The surface our nanobody covered combined a stretch of β-strand, the loop leading into it, and a neighbouring helix bearing both charged and hydrophobic side chains. It belonged to a bacterial protein of the MoaD/ThiS family.

The target sequence: MHDGSKTIRVTVRLFTGLDKDVGEVGQNPRDGITLNLPKGTRLRKLTKMLDLPDRYSLAYFVNGKQVGLLRKLRDGDEVACLRPSAGG

The starting nanobody: QVQLVESGGGLAKPGGSLRLSCVATGTLYYVLNEGWYRQAPGKDRELVAEIMRGGSINYADSVKGRFTISRDDAKNAVYLQMSDLKSEDTAVYYCNILDLYRKGSGYDSALYWGQGTRVTVSS

Predicted structure:
Amino acid sequence: MHDGSKTIRVTVRLFTGLDKDVGEVGQNPRDGITLNLPKGTRLRKLTKMLDLPDRYSLAYFVNGKQVGLLRKLRDGDEVACLRPSAGG
Amino acid sequence: QVQLVESGGGLAKPGGSLRLSCVATGTLYYVLNEGWYRQAPGKDRELVAEIMRGGSINYADSVKGRFTISRDDAKNAVYLQMSDLKSEDTAVYYCNILDLYRKGSGYDSALYWGQGTRVTVSS
């Protein structure tokens, strides 16, 4: 039997309108999305599973620190995804 | 309650083909990821192939060009077509599905696993 020791649990919060692009309308960024993922999952895979638009142009944060798409997720990670402010 | 049932495993000769099927019973709400994993005796479980919600597909290097993952959303089914089988492909194959559902004012997820189907490749 597969067990939970090979699974990580992360919370994802989508800001700047991204929450309207995922699944059914009405996702609340305050409560976020809790995902059970295989150990070793990288942020890029998470963005593809959620089918985030413009995912190479978004800003990503894990536990308050800006990160890139190759960041390996860890159990308990809090991921924030934002559209950057328009320039200037 | 969701249950995943794998089928299609069995005995094959090198160079042969098998098609694995995984059918979910019960209700799925918003599937984020569907995949096939395998575990050979004495080895850790490893990813074989997966389809993400947006259609992106990922394969382990050892199976690229030989295996094809596909899905049928109407049947809640995931398939693995295995061709050019090698003795190294001998393992128990498991499917999984990551499903997202509403919980309160947010979302939670469930990661379901099947019980496995055995594939043996020997001369």

Numbering ran sequentially along each chain, with no antibody scheme. All structures and outcomes were computed rather than measured, with each mutation's effect inferred from a prediction of the interface. Every round was compared with the parent sequence, the best design up to that point.

We began with L32F/R102L/A110G, and predicted affinity was lower. In the parent sequence, binder L32 in CDR1 lay against target M49 and L50, while R102 in CDR3 formed a salt bridge with target E24. The variant could not be placed reliably, so crowding and the lost charge remained only possible causes.

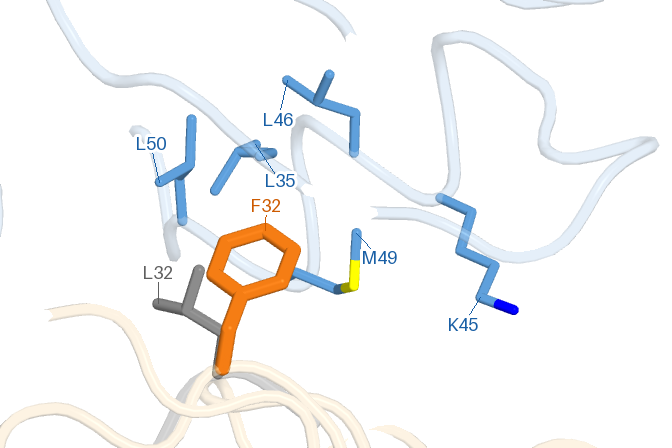
L32F overlaid on the earlier pose near target M49 and L50, with the old side chain gray, the new one orange and target residues blue. Here and below, any dashes link polar atoms that lie close in one sampled model; the text goes by what most predictions agree on, which may be fewer bonds.

Round two, L32G/G106M/S109E/L111I, gave a poorer predicted binder. Binder S109 in CDR3 had hydrogen-bonded to target T34 and N36 and rested against L35. Glutamate may have been too large there, and glycine offered no side chain to replace L32, but no dependable structure emerged to check either idea.

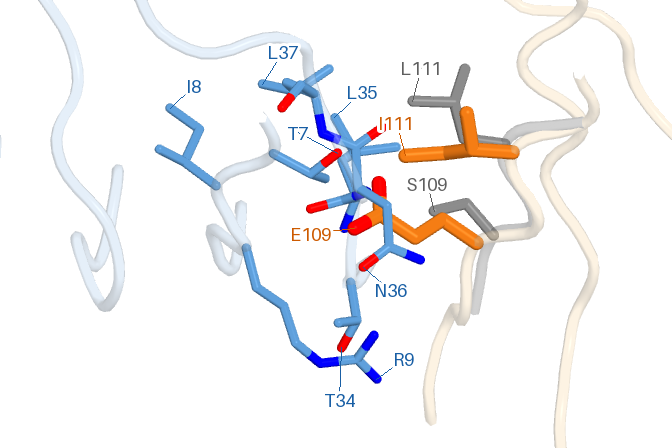
S109E and L111I overlaid on the earlier pose near target T34, L35 and N36.

Y30K/E50Y/G54H/L98Y came out behind in the prediction. Binder Y30 had leaned on target V22 and G23, L98 had touched M49, and E50 in CDR2 had paired with K45. Tyrosine could not supply that negative charge, though the new contacts were unresolved.

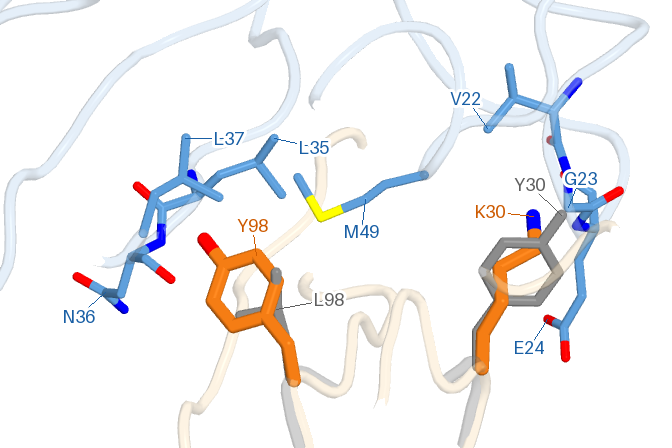
L98Y and Y30K overlaid on the earlier pose near target V22, G23 and M49.

In round four, S105H/D108R/S109A was computed to be unfavorable. Binder S105 had hydrogen-bonded to target D31, and D108 had formed a salt bridge with R9. The variant's placement was uncertain, but facing one arginine with another plausibly brought repulsion.

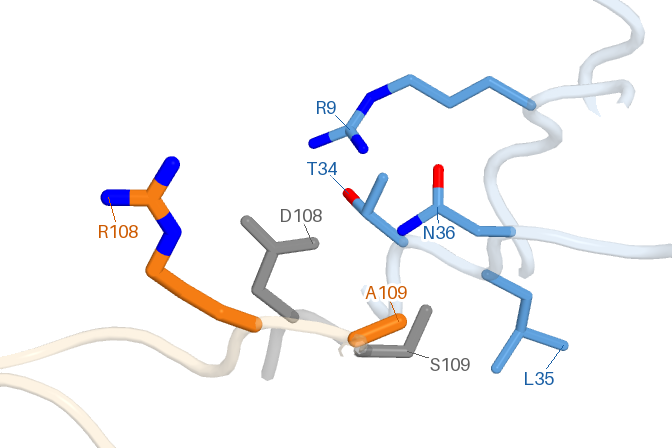
S109A and D108R overlaid on the earlier pose near target R9, T34 and N36.

Next came L32W alone, which lowered predicted affinity and left no trustworthy pose. Tryptophan was still hydrophobic, so its size or shape probably fitted less well than leucine against target M49 and L50.

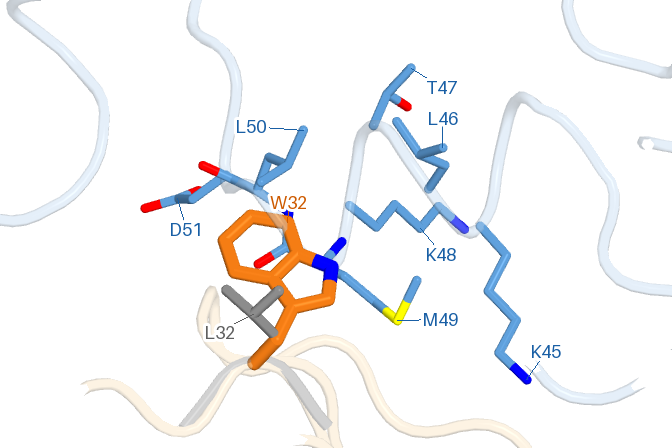
L32W overlaid on the earlier pose near target K45, M49 and L50.

With Y30H/E50R/L98V, the design fell behind in the prediction. Binder position 50 now offered a positive charge where glutamate had paired with target K45, and valine had less reach toward M49 than leucine. Either might have hurt, as the complex was too uncertain to interpret.

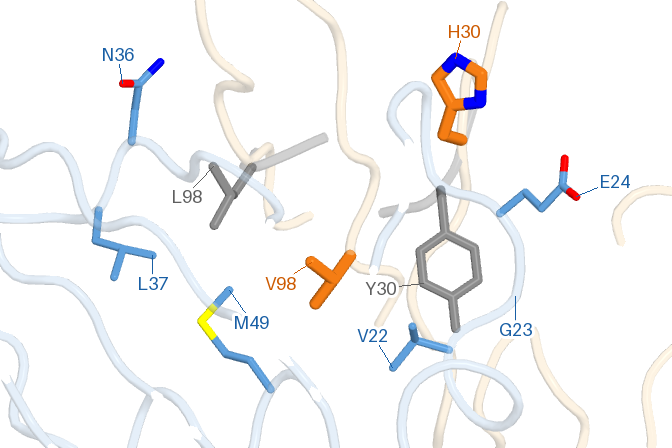
Y30H and L98V near target V22, G23 and M49.

Round seven tried N33S/S105T/S109Y and produced a poorer predicted binder, without a settled pose. Binder N33 had contacted target M49. The largest change put an aromatic ring where serine had nestled against the target strand, which may have obstructed the backbone pairing.

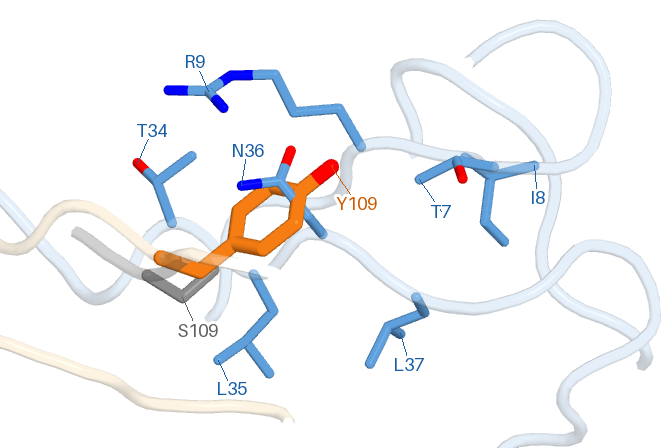
S109Y overlaid on the earlier pose near target T34, L35 and N36.

For L32F/G106L/D108G/S109T, predicted affinity was lower. Glycine removed the charge that had met target R9, and threonine added a branch beside the strand. With no reliable structure, the four effects could not be separated.

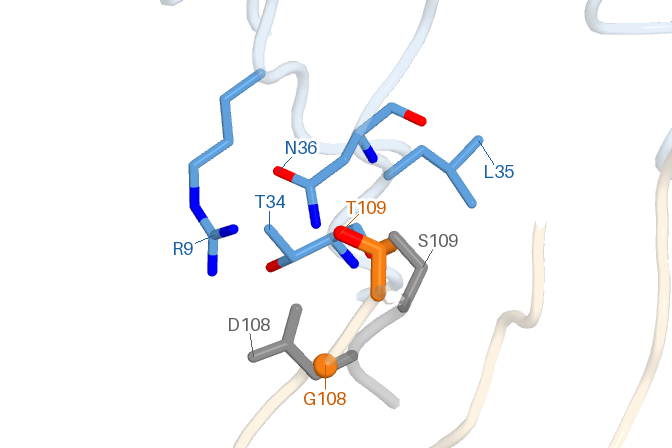
S109T and D108G overlaid on the earlier pose near target R9, T34 and N36.

Y30K/L32W/R53Y/S109Y was unfavorable in the computation and could not be positioned with confidence. Binder R53 had only grazed target K48 and M49. The set included L32W, already a predicted loss by itself, so it taught little about the other mutations.

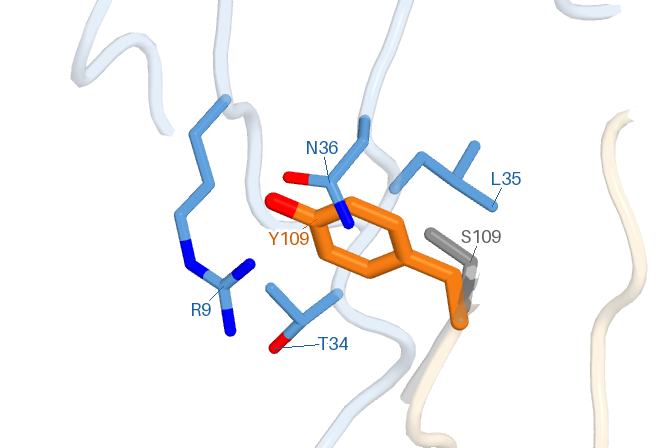
S109Y overlaid on the earlier pose near target R9, T34 and N36.

Round ten made the single mutation E50Q, and it came out behind in the prediction. Glutamine kept roughly the shape of glutamate without its charge. Although no clear pose resulted, this suggested that the salt bridge to target K45 mattered.

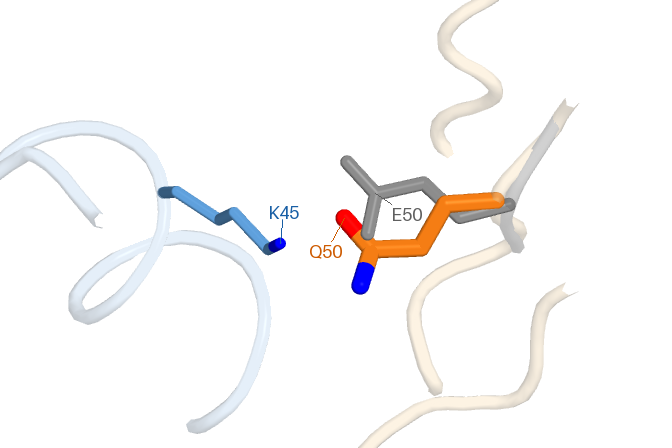
E50Q overlaid on the earlier pose beside target K45.

Y30S/S56D/L100A/S105G made a poorer predicted binder. It trimmed binder side chains that had met target V22 and G23, I33, and D31, while adding an acid near K48. Lost packing was a possible cause, but the new arrangement was undetermined.

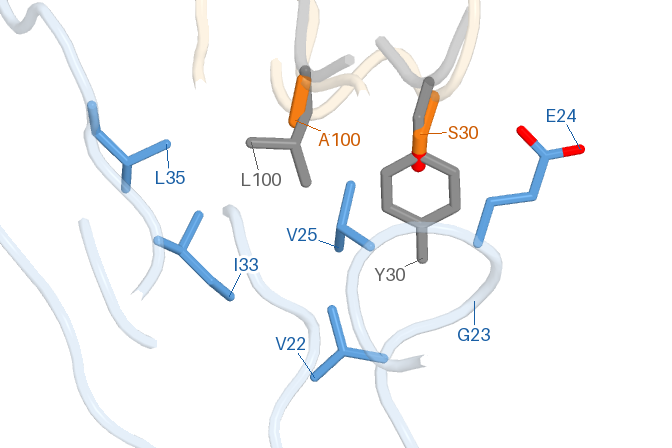
Y30S and L100A near target V22, G23 and I33.

With M52F in round twelve, predicted affinity was higher. Methionine in CDR2 had lain against target K48 and M49, and phenylalanine reached K45 as well. Its ring probably suited the hydrocarbon stems of the lysines and the adjacent methionine. Although binder L100 lost its packing against target I33, this became the parent sequence.

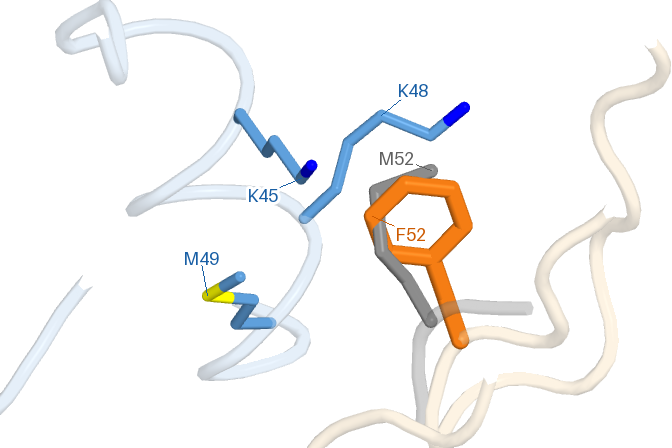
M52F beside target K45, K48 and M49.

On that background, D108P was computed to be strongly unfavorable, with no credible pose. Binder D108 had paired with target R9 and touched T34. Proline removed the charge and may also have distorted the backbone between Y107 and S109, both hydrogen-bonded to the target strand.

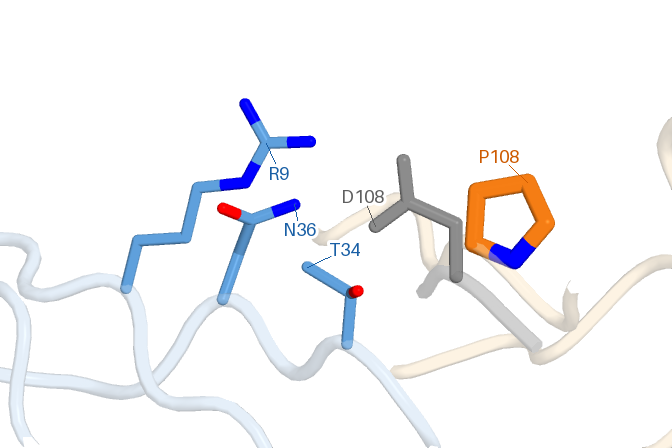
D108P near target R9, T34 and N36.

R102L/Y107Q/D108Y/L111W came out far behind in the prediction. In the parent sequence, binder R102 now had no stable partner, but Y107 rested on target I33, D108 paired with R9, and L111 lay against L37 and P38. Changing these together probably unsettled CDR3, though the variant could not be modelled reliably.

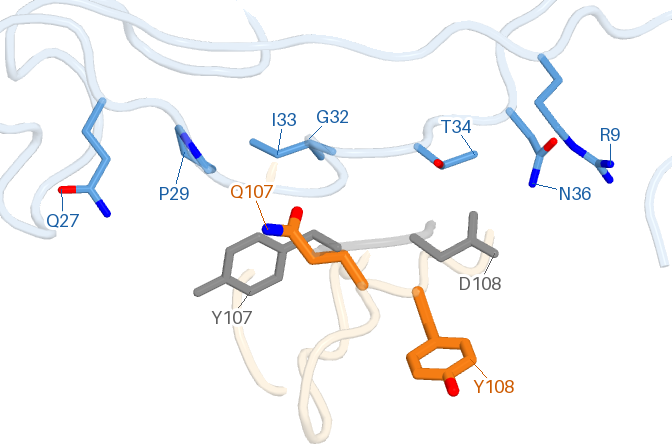
Y107Q and D108Y near target R9, I33 and T34.

Round fifteen, N33F/E50Y/F52T/L98K, gave a much poorer predicted binder and no clear placement. All four binder positions had contacted the target helix. The set removed the acid facing K45 and the ring at 52, and put a lysine by hydrophobic M49, so several explanations were plausible.

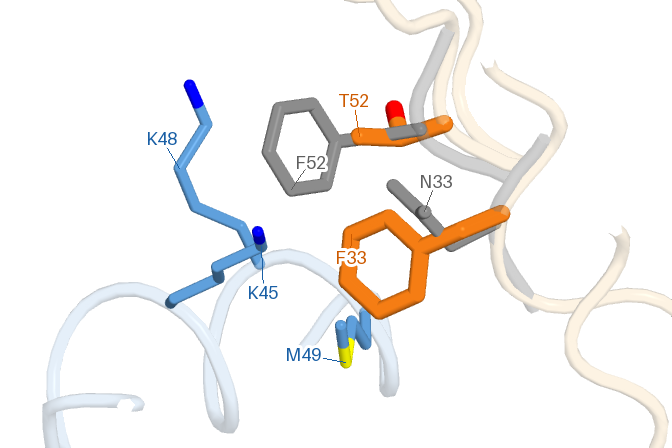
F52T and N33F overlaid on the earlier pose near target K45, K48 and M49.

Then came Y30R/L98N/S105G, with much higher predicted affinity. Binder Y30 had by now only brushed target V22 and G23, whereas arginine hydrogen-bonded to the V22 backbone. N98 kept the contact with M49 and added a hydrogen bond to the backbone of target N36. G105 replaced serine's bond to D31 with main-chain bonds to target R30 and D31. Binder Y107 gained contact with G23, while S109 lost two hydrogen bonds.

Better engagement of the target backbone may have explained the gain, but no mutation was isolated, and S105G had also appeared in an unfavorable set. All three were carried forward.

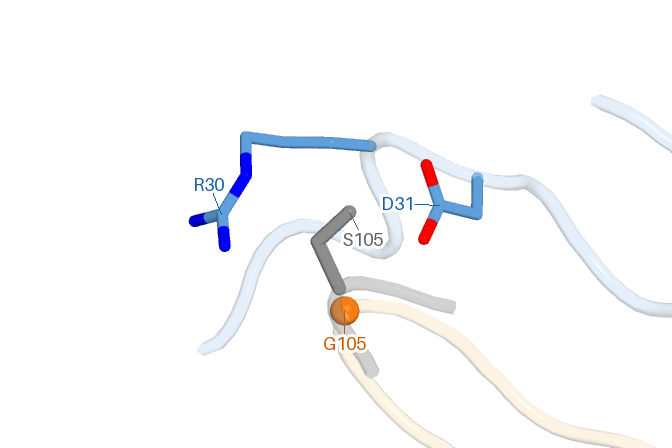
S105G beside target R30 and D31.

N33V/G54S/N58D/A110T came out ahead in the prediction and became the parent sequence. Binder V33 kept the contact with target M49, S54 still only skimmed D51, and T110 had no steady partner. D58, unlike the asparagine before it, formed salt bridges with target R44 and K48, and binder S56 gained a hydrogen bond to K48. Charge complementarity was the likeliest reason, although N58D was never tested alone.

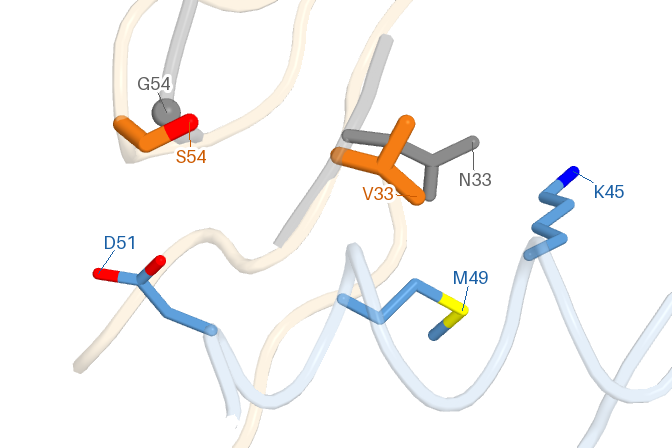
N33V and G54S near target K45, M49 and D51.

In round eighteen, S56N/L100F/G105H left predicted affinity essentially unchanged, and the parent sequence stayed. Binder F100 packed against target V22, I33, L35 and L50, far more than leucine had, and H105 kept the main-chain bonds while adding contact with target R30 and D31. However, position 56 lost its bond to K48, and Y107 lost its packing on I33. Gains and losses may have cancelled.

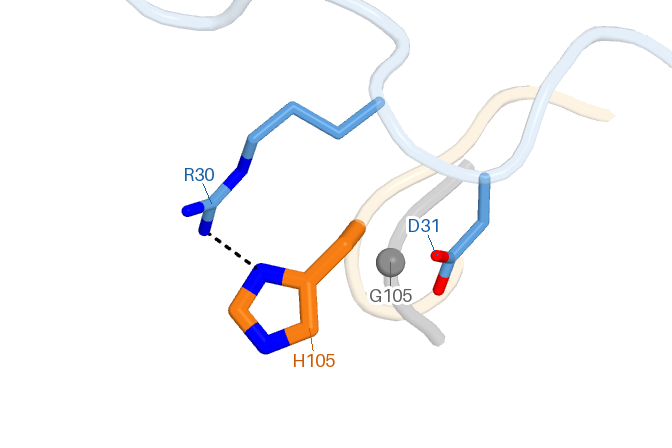
G105H beside target R30 and D31.

V33I/S54R/S56A/G105S was computed to be unfavorable. Binder I33 still touched target M49, and R54 gained a salt bridge with D51. But A56 could not hydrogen-bond to K48, D58 lost its bridge to R44, and S105 exchanged the main-chain bonds for a side-chain bond and packing with D31. Those losses apparently outweighed the new charge pair.

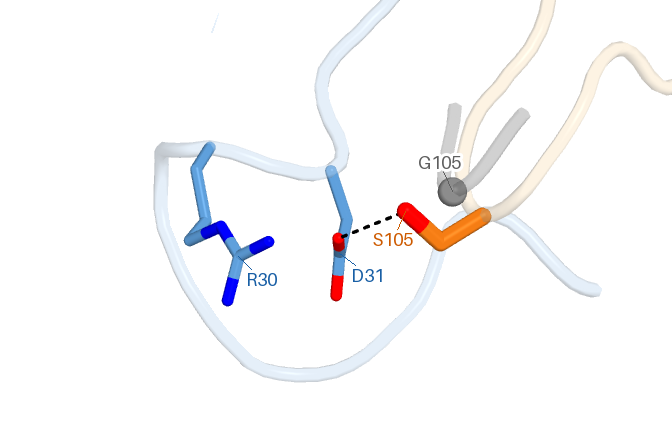
G105S beside target R30 and D31.

The best design was therefore that of round seventeen, carrying Y30R/N33V/M52F/G54S/N58D/L98N/S105G/A110T. It came out far ahead of the start in the prediction, with a confidently modelled interface.

Its sequence: QVQLVESGGGLAKPGGSLRLSCVATGTLYRVLVEGWYRQAPGKDRELVAEIFRSGSIDYADSVKGRFTISRDDAKNAVYLQMSDLKSEDTAVYYCNINDLYRKGGGYDSTLYWGQGTRVTVSS

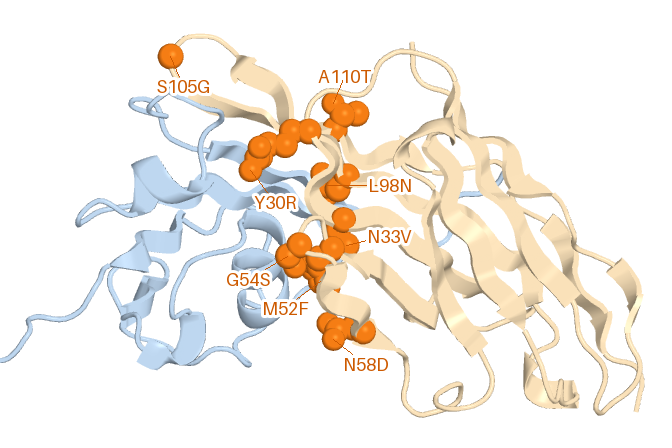
The whole final complex, with the target pale blue, the binder pale orange and side chains that differ from the start as orange spheres.

So what did this target want? At its helix, the predictions favored acids at binder positions 50 and 58, facing target K45 and R44/K48, with a hydrogen-bonding serine at 56. Around target M49, they favored phenylalanine at 52, leucine at 32, a compact valine at 33, and an asparagine at 98 that also reached the N36 backbone. Along the target's loop and strand, they favored main-chain pairing through G105, Y107 and S109, with Y107 packing on I33 and L111 on L37 and P38.

The clearest things to avoid, each unfavorable alone in the predictions, were neutralizing E50, putting tryptophan at 32 and putting proline at 108. Replacing S109 never came out ahead either, although that evidence, like the support for positions 33, 56, 58, 98 and 105, came only from combined mutations.